The starting design is a 64-residue minibinder with three helices, set against a Pseudomonadota protein, the general stress protein FMN-binding split barrel domain-containing protein.

Target sequence: MSTTNASAQAAALADKIRTMRFAMFTTVDAHGHLISHPMTNQDTDEQGGLWFYTSIHTPLWQNIVLQPEVNVSFAQPDDSLYVSISGTAERVVDRERIRALWNPMVQAWFPHGPDDEHVVLVRVAPHSAEYWDSNDSKMVRLFQMAKAAVTGSTPDVDPGEHGTIKLEEGQSGRV

Starting binder: SLSPAEELIEEYGVSRKEFIDRLRKLAKSDDPEDKEAYEMVAEYIEMRFGPDDPVLKEIKALAQ

Computed backbone of the complex, before any changes:
């Protein structure tokens, strides 16, 4: 992926969040309320997807089943760095992927291993992302919606101030 | 009654004892990746549930 805008944006996101252990993961509950709690981002893939493990019994997973639109945010106040990512959460059932991201920290939460029936691997497909880095007065649009990124839509905004990924023709925003 | 951390551990289908035993192995391991995993779990529990959670106190005792 030597020429895609999505690959460059994914690399920029990975660089910004590499030193941030925890994200605040926000879901919509059955009452329509926004509920947040911390989660560990296991990986950022080439399309900017964010990967998380959770248990099938958690409120987080129950909320995703009801409404898959989510927000994942990171904050590192000591560096004046903040990231906000909106996207669609989906369960990944591919056993190869589940094993590939497995590590000793995850094993502590799932002592019966990656085949434990409680394991849920979640991928968040981003459709918008922003970050603020006041150390050099930057705000950067990181990602477009997955459909736009796949179809080759190009962001209008350069890094260094503020950017919001805007969809061109044929795309509809998703709530 | 269960502490908030203990409730979360039960949602993952693991007992408090199993969880602590696993963390003890990570804390005592010669493998840096295991030590980092121990630290990440402790930091997560502290951030989410606060410094006074009984499970966190037991976890921190493993490193002493």
């Amino acid at each position: 992926m030597s020429t895609t805008n999505a690959s460059a944006q994914a690399a920029a996101l990975a660089d910004k969040i590499r030193t941030m252990r925890f994200a605040m993961f926000t879901t919509v509950d059955a009452h329509g309320h926004l509920i947040s709690h911390p989660m560990t981002n296991q990986d950022t893939d080439e399309q900017g997807g964010l990967w998380f493990y959770t248990s099938i019994h958690t409120p987080l997973w129950q909320n995703i089943v009801l409404q898959p639109e989510v927000n994942v945010s990171f904050a590192q106040p000591d560096d004046s760095l903040y990231v906000s990512i909106s996207g669609t959460a989906e369960r990944v059932v591919d056993r190869e992927r589940i094993r590939a991201l497995w590590n000793p920290m995850v094993q502590a939460w799932f002592p019966h291993g990656p085949d434990d029936e409680h394991v849920v691997l979640v991928r968040v497909a981003p459709h918008s992302a922003e970050y603020w880095d006041s150390n050099d007065s930057k705000m950067v649009r990181l990602f477009q919606m997955a459909k736009a990124a796949v179809t080759g839509s190009t962001p209008d905004v350069d890094p260094g101030e503020h950017g919001t990924i805007k969809l061109e023709e044929g795309q509809s925003g998703r709530v | 009654s269960l502490s908030p951390a203990e409730e979360l551990i039960e949602e993952y289908g693991v007992s408090r004892k199993e969880f602590i035993d696993r963390l003890r192995k990570l804390a005592k391991s010669d493998d840096p990746e295991d030590k980092e995993a121990y630290e990440m779990v402790a930091e997560y529990i502290e951030m989410r549930f606060g410094p006074d959670d009984p499970v966190l106190k037991e976890i921190k005792a493993l490193a002493q």

All structures and binding outcomes here are computed predictions, and none has been checked by experiment.

Leu8, Tyr12, Phe19, Tyr44 and Ile45, drawn from all three binder helices, converge on target Trp109. Helix 1 also reaches target Ser55 and Thr58, while helix 2 lies against target Ala108 and Pro111. Helix 3 runs from target Pro104 and Met105, past Arg21 and Phe22, to His37 and Pro38. Each mutant is built on and compared with the best design so far, called the template.

With binder glutamate 11 to glutamine, predicted binding goes up. Either residue hydrogen-bonds through its backbone to target Ser55, so the contacts do not explain the gain, although removing a charge at the interface may help. Gln11 enters the template.

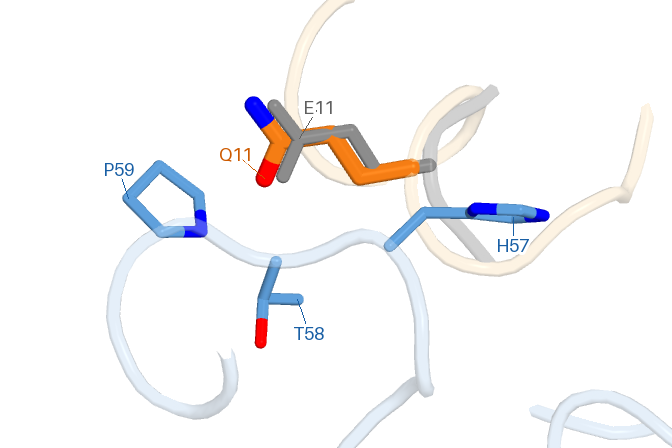
Glutamate 11 (old side chain, gray) to glutamine (new side chain, orange), with target His57, Thr58 and Pro59 in blue. Throughout, dashed lines are the polar contacts of just the one model drawn; the text counts only contacts that most of the models share.

If the binder takes on glutamate 33 to glutamine, its engagement with the target is expected to be preserved. Acid and amide both rest on target Pro104, suggesting that charge matters little at this end of helix 3. The template keeps Glu33.

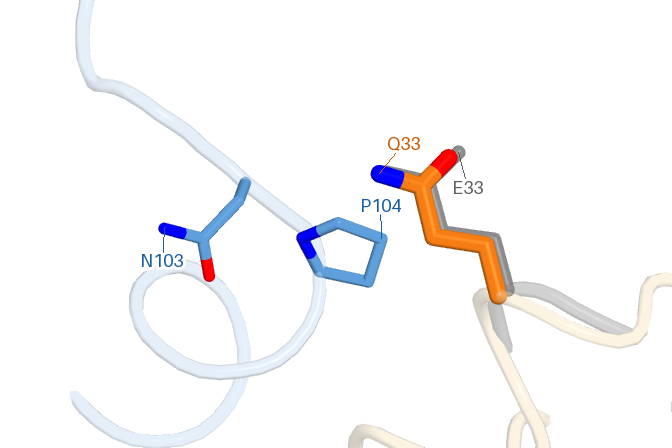
Glutamate 33 to glutamine, beside target Asn103 and Pro104.

The tyrosine 12 to asparagine mutant has lower predicted affinity than the template. The tyrosine extends from helix 1 to target Thr54, Ser55, Thr58, Trp109 and Phe110. Asparagine retains Phe110 and hydrogen-bonds to the Trp109 backbone, and binder Val41 now meets Trp109, but this apparently cannot replace the ring's broad packing.

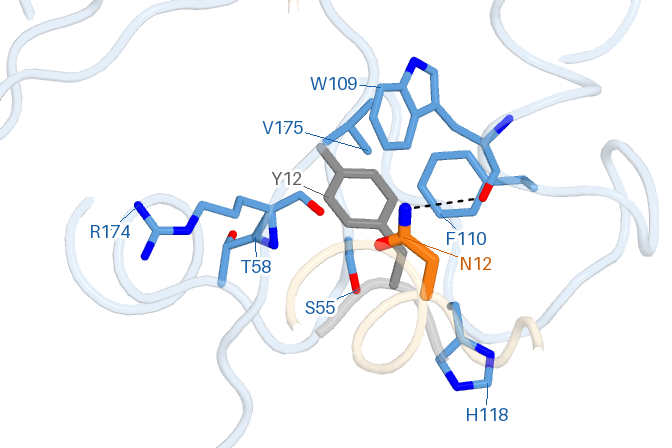
Tyrosine 12 to asparagine, with target Ser55, Thr58, Trp109 and Phe110.

Carrying isoleucine 9 to leucine, the modelled complex appears more stable than the template. Isoleucine only grazes target Trp109, whereas leucine packs against it, and nearby in helix 1 binder Gln11 gains contact with target Thr58. Moving the side-chain branch away from the backbone may let the helix seat better. Leu9 is carried forward.

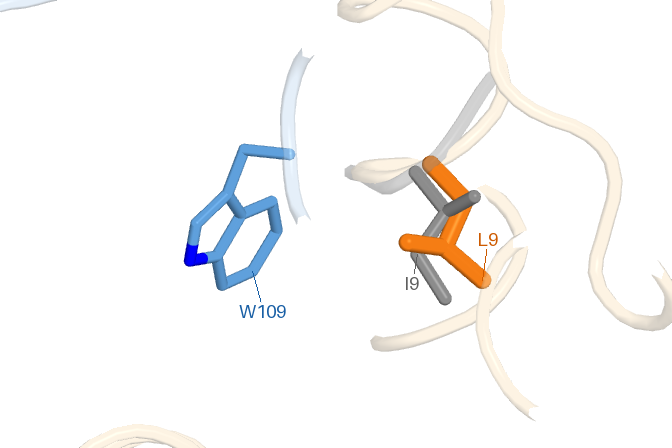
Isoleucine 9 to leucine, next to target Trp109.

With tyrosine 12 to leucine, predicted binding drops sharply. Leucine holds target Trp109 and Phe110 but gives up Thr54, Ser55 and Thr58. Binder Gln11 also loses its hydrogen bond to Ser55, while binder Val41 gains Trp109. Hydrophobicity alone seems insufficient without the reach to this polar patch.

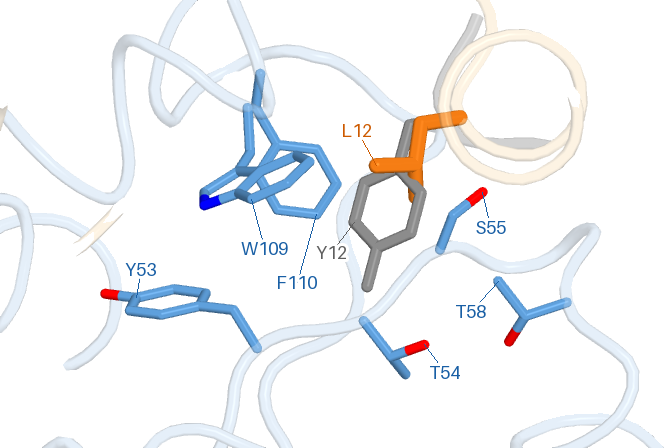
Tyrosine 12 to leucine, among target Thr54, Ser55, Thr58, Trp109 and Phe110.

Changing arginine 48 to histidine is expected to impair engagement. The long arginine in helix 3 lies along target His37 and Pro38, but histidine meets only Pro38, probably because it is too short to cover both.

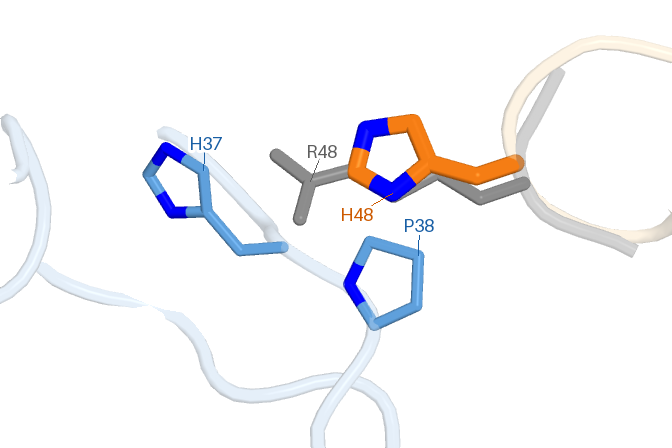
Arginine 48 to histidine, with target His37 and Pro38.

For valine 14 to leucine together with arginine 48 to asparagine, computed affinity is lower than the template's. In the loop after helix 1, leucine keeps target Pro111 and adds Trp109, while asparagine keeps target Pro38 and loses His37. That loss echoes the histidine mutant, although the effects of the two substitutions cannot be separated.

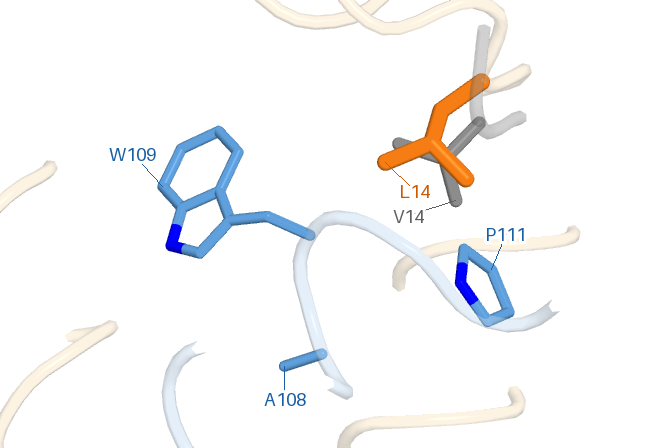
Valine 14 to leucine, near target Ala108, Trp109 and Pro111.

With tyrosine 12 to glutamine, the modelled complex appears far less stable. Glutamine merely brushes target Ser55, Thr58, Trp109 and Phe110, where tyrosine packs closely. Binder Gln11 loses its bond to Ser55, and binder Arg48 leaves target His37. Binder Arg22 shifts from target Ala108 to Pro111, bonding to its backbone, and binder Val41 meets Trp109. Such scattered changes suggest that the aromatic ring helps position the whole binder.

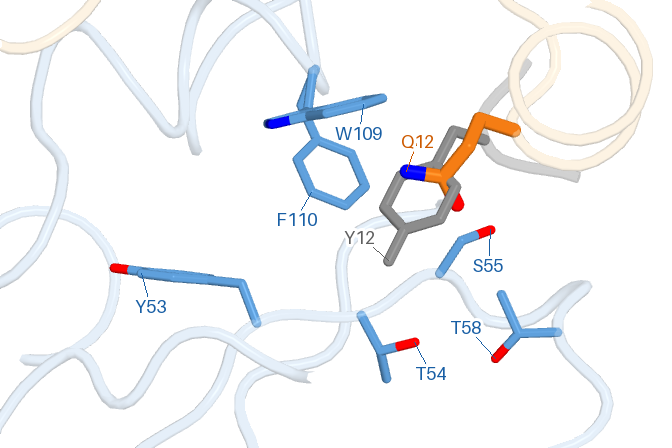
Tyrosine 12 to glutamine, among target Thr54, Ser55, Thr58, Trp109 and Phe110.

When glycine 13 to phenylalanine is paired with glutamate 18 to threonine, predicted binding falls steeply. In the template, the loop glycine skims target His118, and Glu18 in helix 2 skims target Pro111 and His112. The mutant cannot be placed reliably on the target. The loop may need glycine's flexibility, but neither substitution is tested alone.

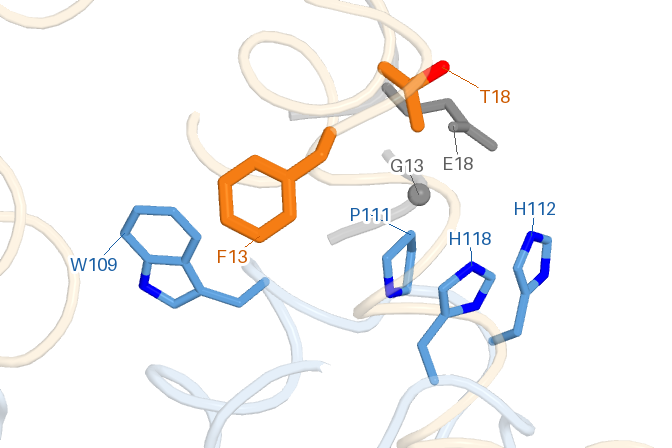
Glycine 13 to phenylalanine and glutamate 18 to threonine, laid onto the template's pose near target Trp109, Pro111, His112 and His118.

If leucine 9 is changed to phenylalanine, engagement is predicted to hold steady. Both side chains lie against target Trp109, and binder Arg48 loses target His37 in the mutant. The larger ring offers no evident advantage, and Leu9 stays.

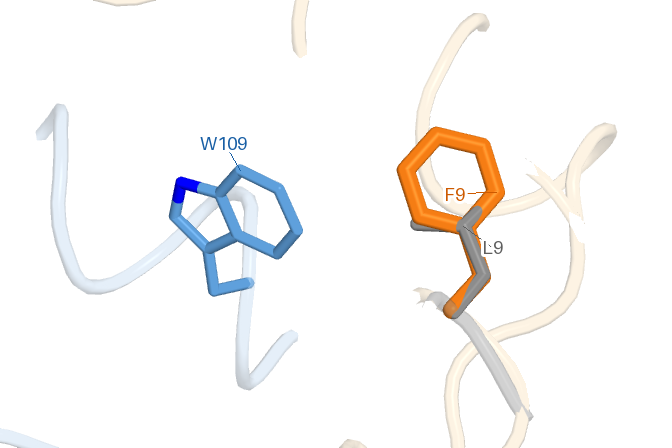
Leucine 9 to phenylalanine, beside target Trp109.

The arginine 22 to isoleucine mutant has far lower predicted affinity. In the current template this helix 2 arginine rests on target Gln107 and Ala108, whereas the mutant has no dependable binding pose. A stiff, branched hydrophobe may suit this partly polar edge poorly, though there are no new contacts to confirm it.

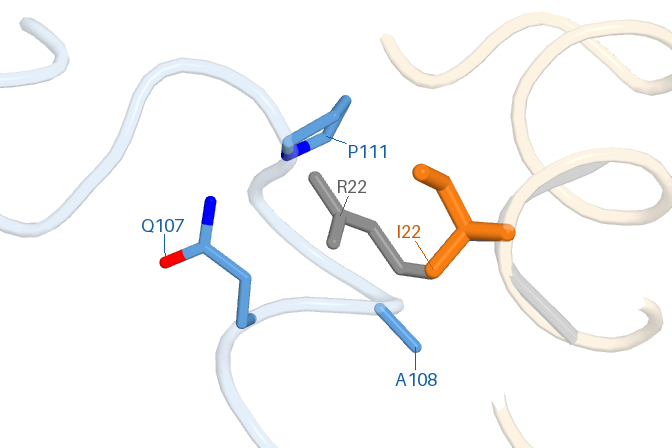
Arginine 22 to isoleucine, laid onto the template's pose with target Gln107, Ala108 and Pro111.

Carrying glutamate 18 to aspartate, the modelled complex appears about as stable as the template. Glutamate has only glancing contact with target Pro111 and His112, and the shorter acid still grazes Pro111, so little seems at stake. Glu18 is retained.

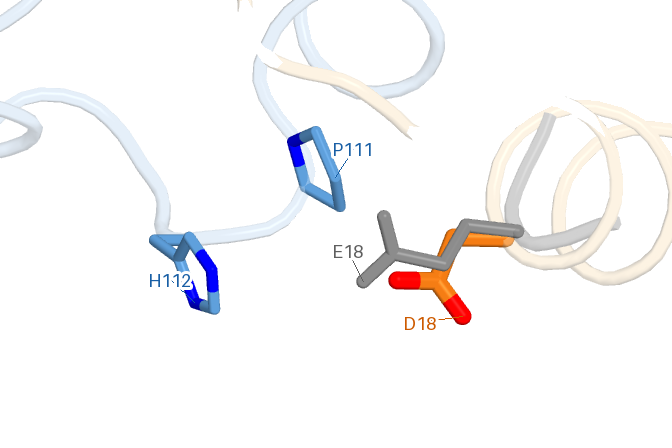
Glutamate 18 to aspartate, near target Pro111 and His112.

With tyrosine 44 to valine, predicted binding goes down. This helix 3 tyrosine spans target Phe22, Pro38 and Trp109 and hydrogen-bonds to the Pro38 backbone. Valine still meets both aromatic residues but lacks the length and the hydroxyl to engage Pro38, which probably accounts for the decline.

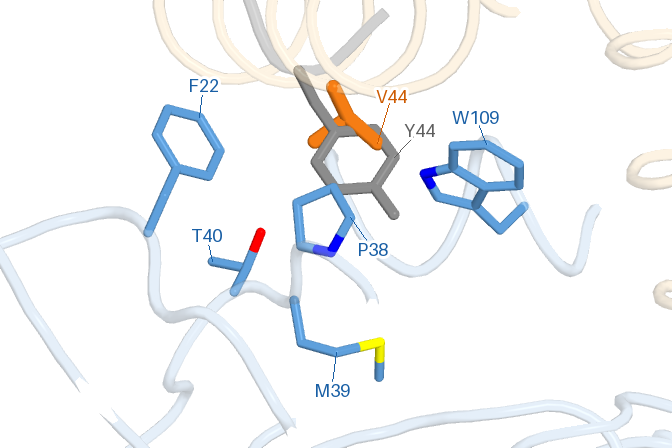
Tyrosine 44 to valine, with target Phe22, Pro38, Met39, Thr40 and Trp109.

If the binder takes on both leucine 9 to methionine and methionine 47 to isoleucine, its engagement is expected to be enhanced. Met9 touches target Trp109 more lightly than leucine does. Ile47 in helix 3 covers target Phe22 and Pro38, as methionine does, and binder Tyr44 gains target Met39. The more rigid isoleucine may settle this patch, but the gain can be assigned only to the pair. Both substitutions join the template.

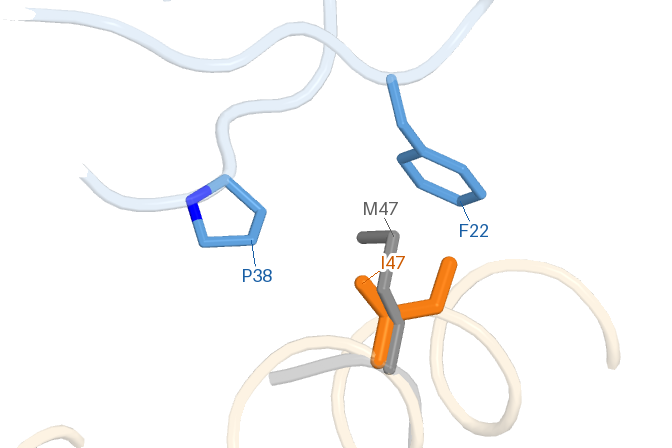
Methionine 47 to isoleucine, against target Phe22 and Pro38.

For phenylalanine 19 to threonine, computed affinity is much lower than the new template's. The ring projects from helix 2 onto target Ala108 and Trp109, while the small, polar threonine scarcely reaches Ala108. Binder Tyr44 loses target Met39, and binder Glu18 trades packing on target Pro111 for a hydrogen bond to His112. Binder Val41 meets Trp109 and binder Glu43 forms a salt bridge with target Arg21, yet these additions seem a poor exchange for the aromatic packing.

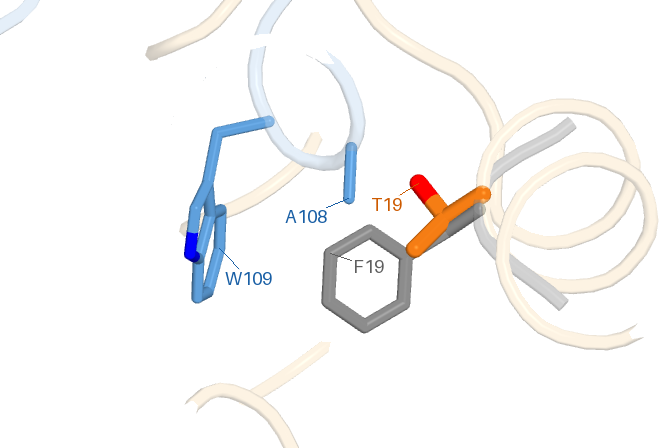
Phenylalanine 19 to threonine, with target Ala108 and Trp109.

Carrying arginine 22 to asparagine and methionine 40 to valine, the modelled complex appears about as stable as the template. Asn22 largely withdraws from target Gln107 and Ala108, whereas Val40 in helix 3 keeps target Arg21 and Met105 and adds Phe22. Binder Glu43 pairs with Arg21, and binder Glu18 loses target Pro111. Gains and losses may cancel, but arginine is evidently dispensable in this combination. Neither substitution is kept.

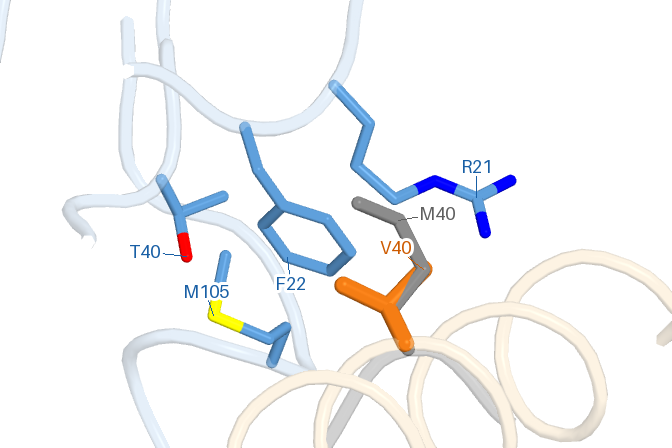
Methionine 40 to valine, among target Arg21, Phe22, Thr40 and Met105.

With glutamate 33 to valine, predicted binding stays put. Valine sits on target Pro104 as glutamate does, and binder Leu26 also comes against that proline. As with glutamine, the position seems indifferent to charge, and the template is unchanged.

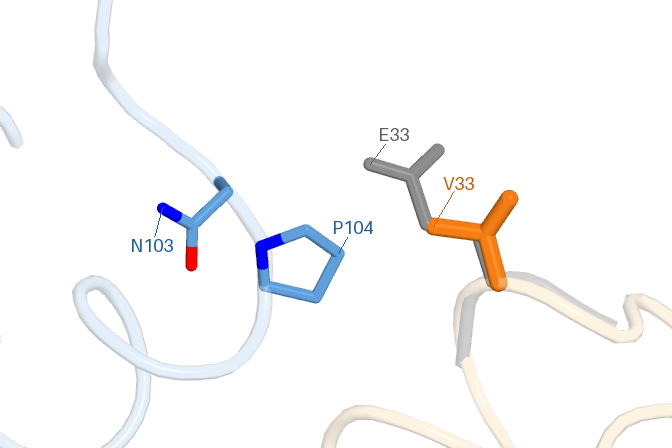
Glutamate 33 to valine, beside target Asn103 and Pro104.

Combining leucine 23 to phenylalanine with glutamate 36 to leucine is expected to impair engagement. In helix 2, Phe23 turns a marginal contact with target Ala108 into close packing, but in helix 3, Leu36 forfeits the template's salt bridge to target Arg21. Binder Val41 replaces Ile45 against target Trp109, and binder Glu18 hydrogen-bonds to target His112. Either the lost charge pair or repacking around the larger ring could be responsible.

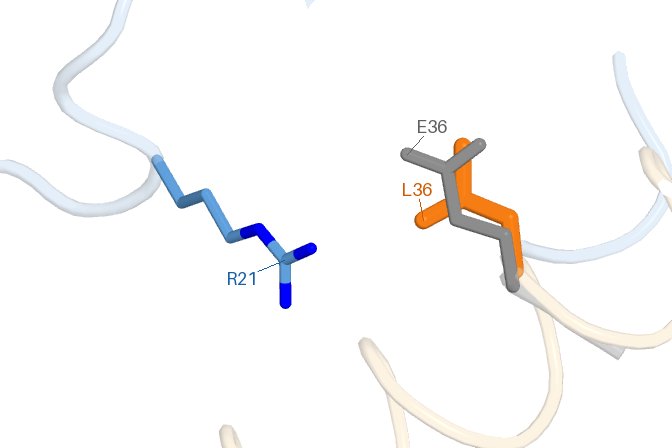
Glutamate 36 to leucine, next to target Arg21.

The alanine 37 to lysine mutant has far lower predicted affinity. The alanine methyl on helix 3 fits against target Pro104 and Met105, and with lysine no credible docked arrangement emerges. A long, charged side chain probably cannot be accommodated at this close, nonpolar contact.

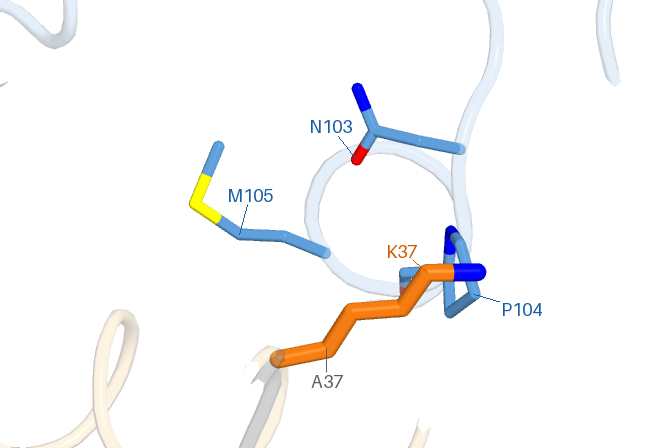
Alanine 37 to lysine, laid onto the template's pose with target Asn103, Pro104 and Met105.

The best design overall differs from the start by isoleucine 9 to methionine, glutamate 11 to glutamine and methionine 47 to isoleucine. Its predicted binding is far better than that of the starting design, and its interface is modelled with confidence.

Final binder: SLSPAEELMEQYGVSRKEFIDRLRKLAKSDDPEDKEAYEMVAEYIEIRFGPDDPVLKEIKALAQ

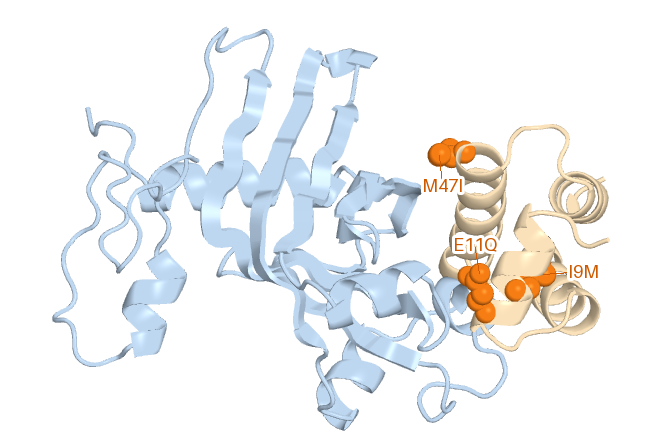
The final complex, with the target in pale blue, the binder in pale orange and the side chains that differ from the start as orange spheres.

The predictions favor a binder that surrounds target Trp109 with hydrophobic side chains and uses aromatic rings to reach the neighbouring surfaces. Binder Tyr12 extends to target Thr54, Ser55 and Thr58, binder Phe19 covers target Ala108, and binder Tyr44 spans target Phe22, Pro38 and Met39 while bonding to the Pro38 backbone. Around these anchors, the models prefer neutral glutamine at binder position 11, a small residue at 37 and a long arginine at 48. Leucine is favored over isoleucine at 9, and methionine there paired with isoleucine at 47 is better still. Position 33 accepts acidic, amide or nonpolar side chains, and position 18 accepts either acid.

The predictions argue against smaller, nonaromatic residues at 12, 19 or 44, isoleucine at 22, lysine at 37 and a shorter side chain at 48. They also support keeping binder Gly13 and the salt bridge from binder Glu36 to target Arg21, although that evidence comes only from paired substitutions.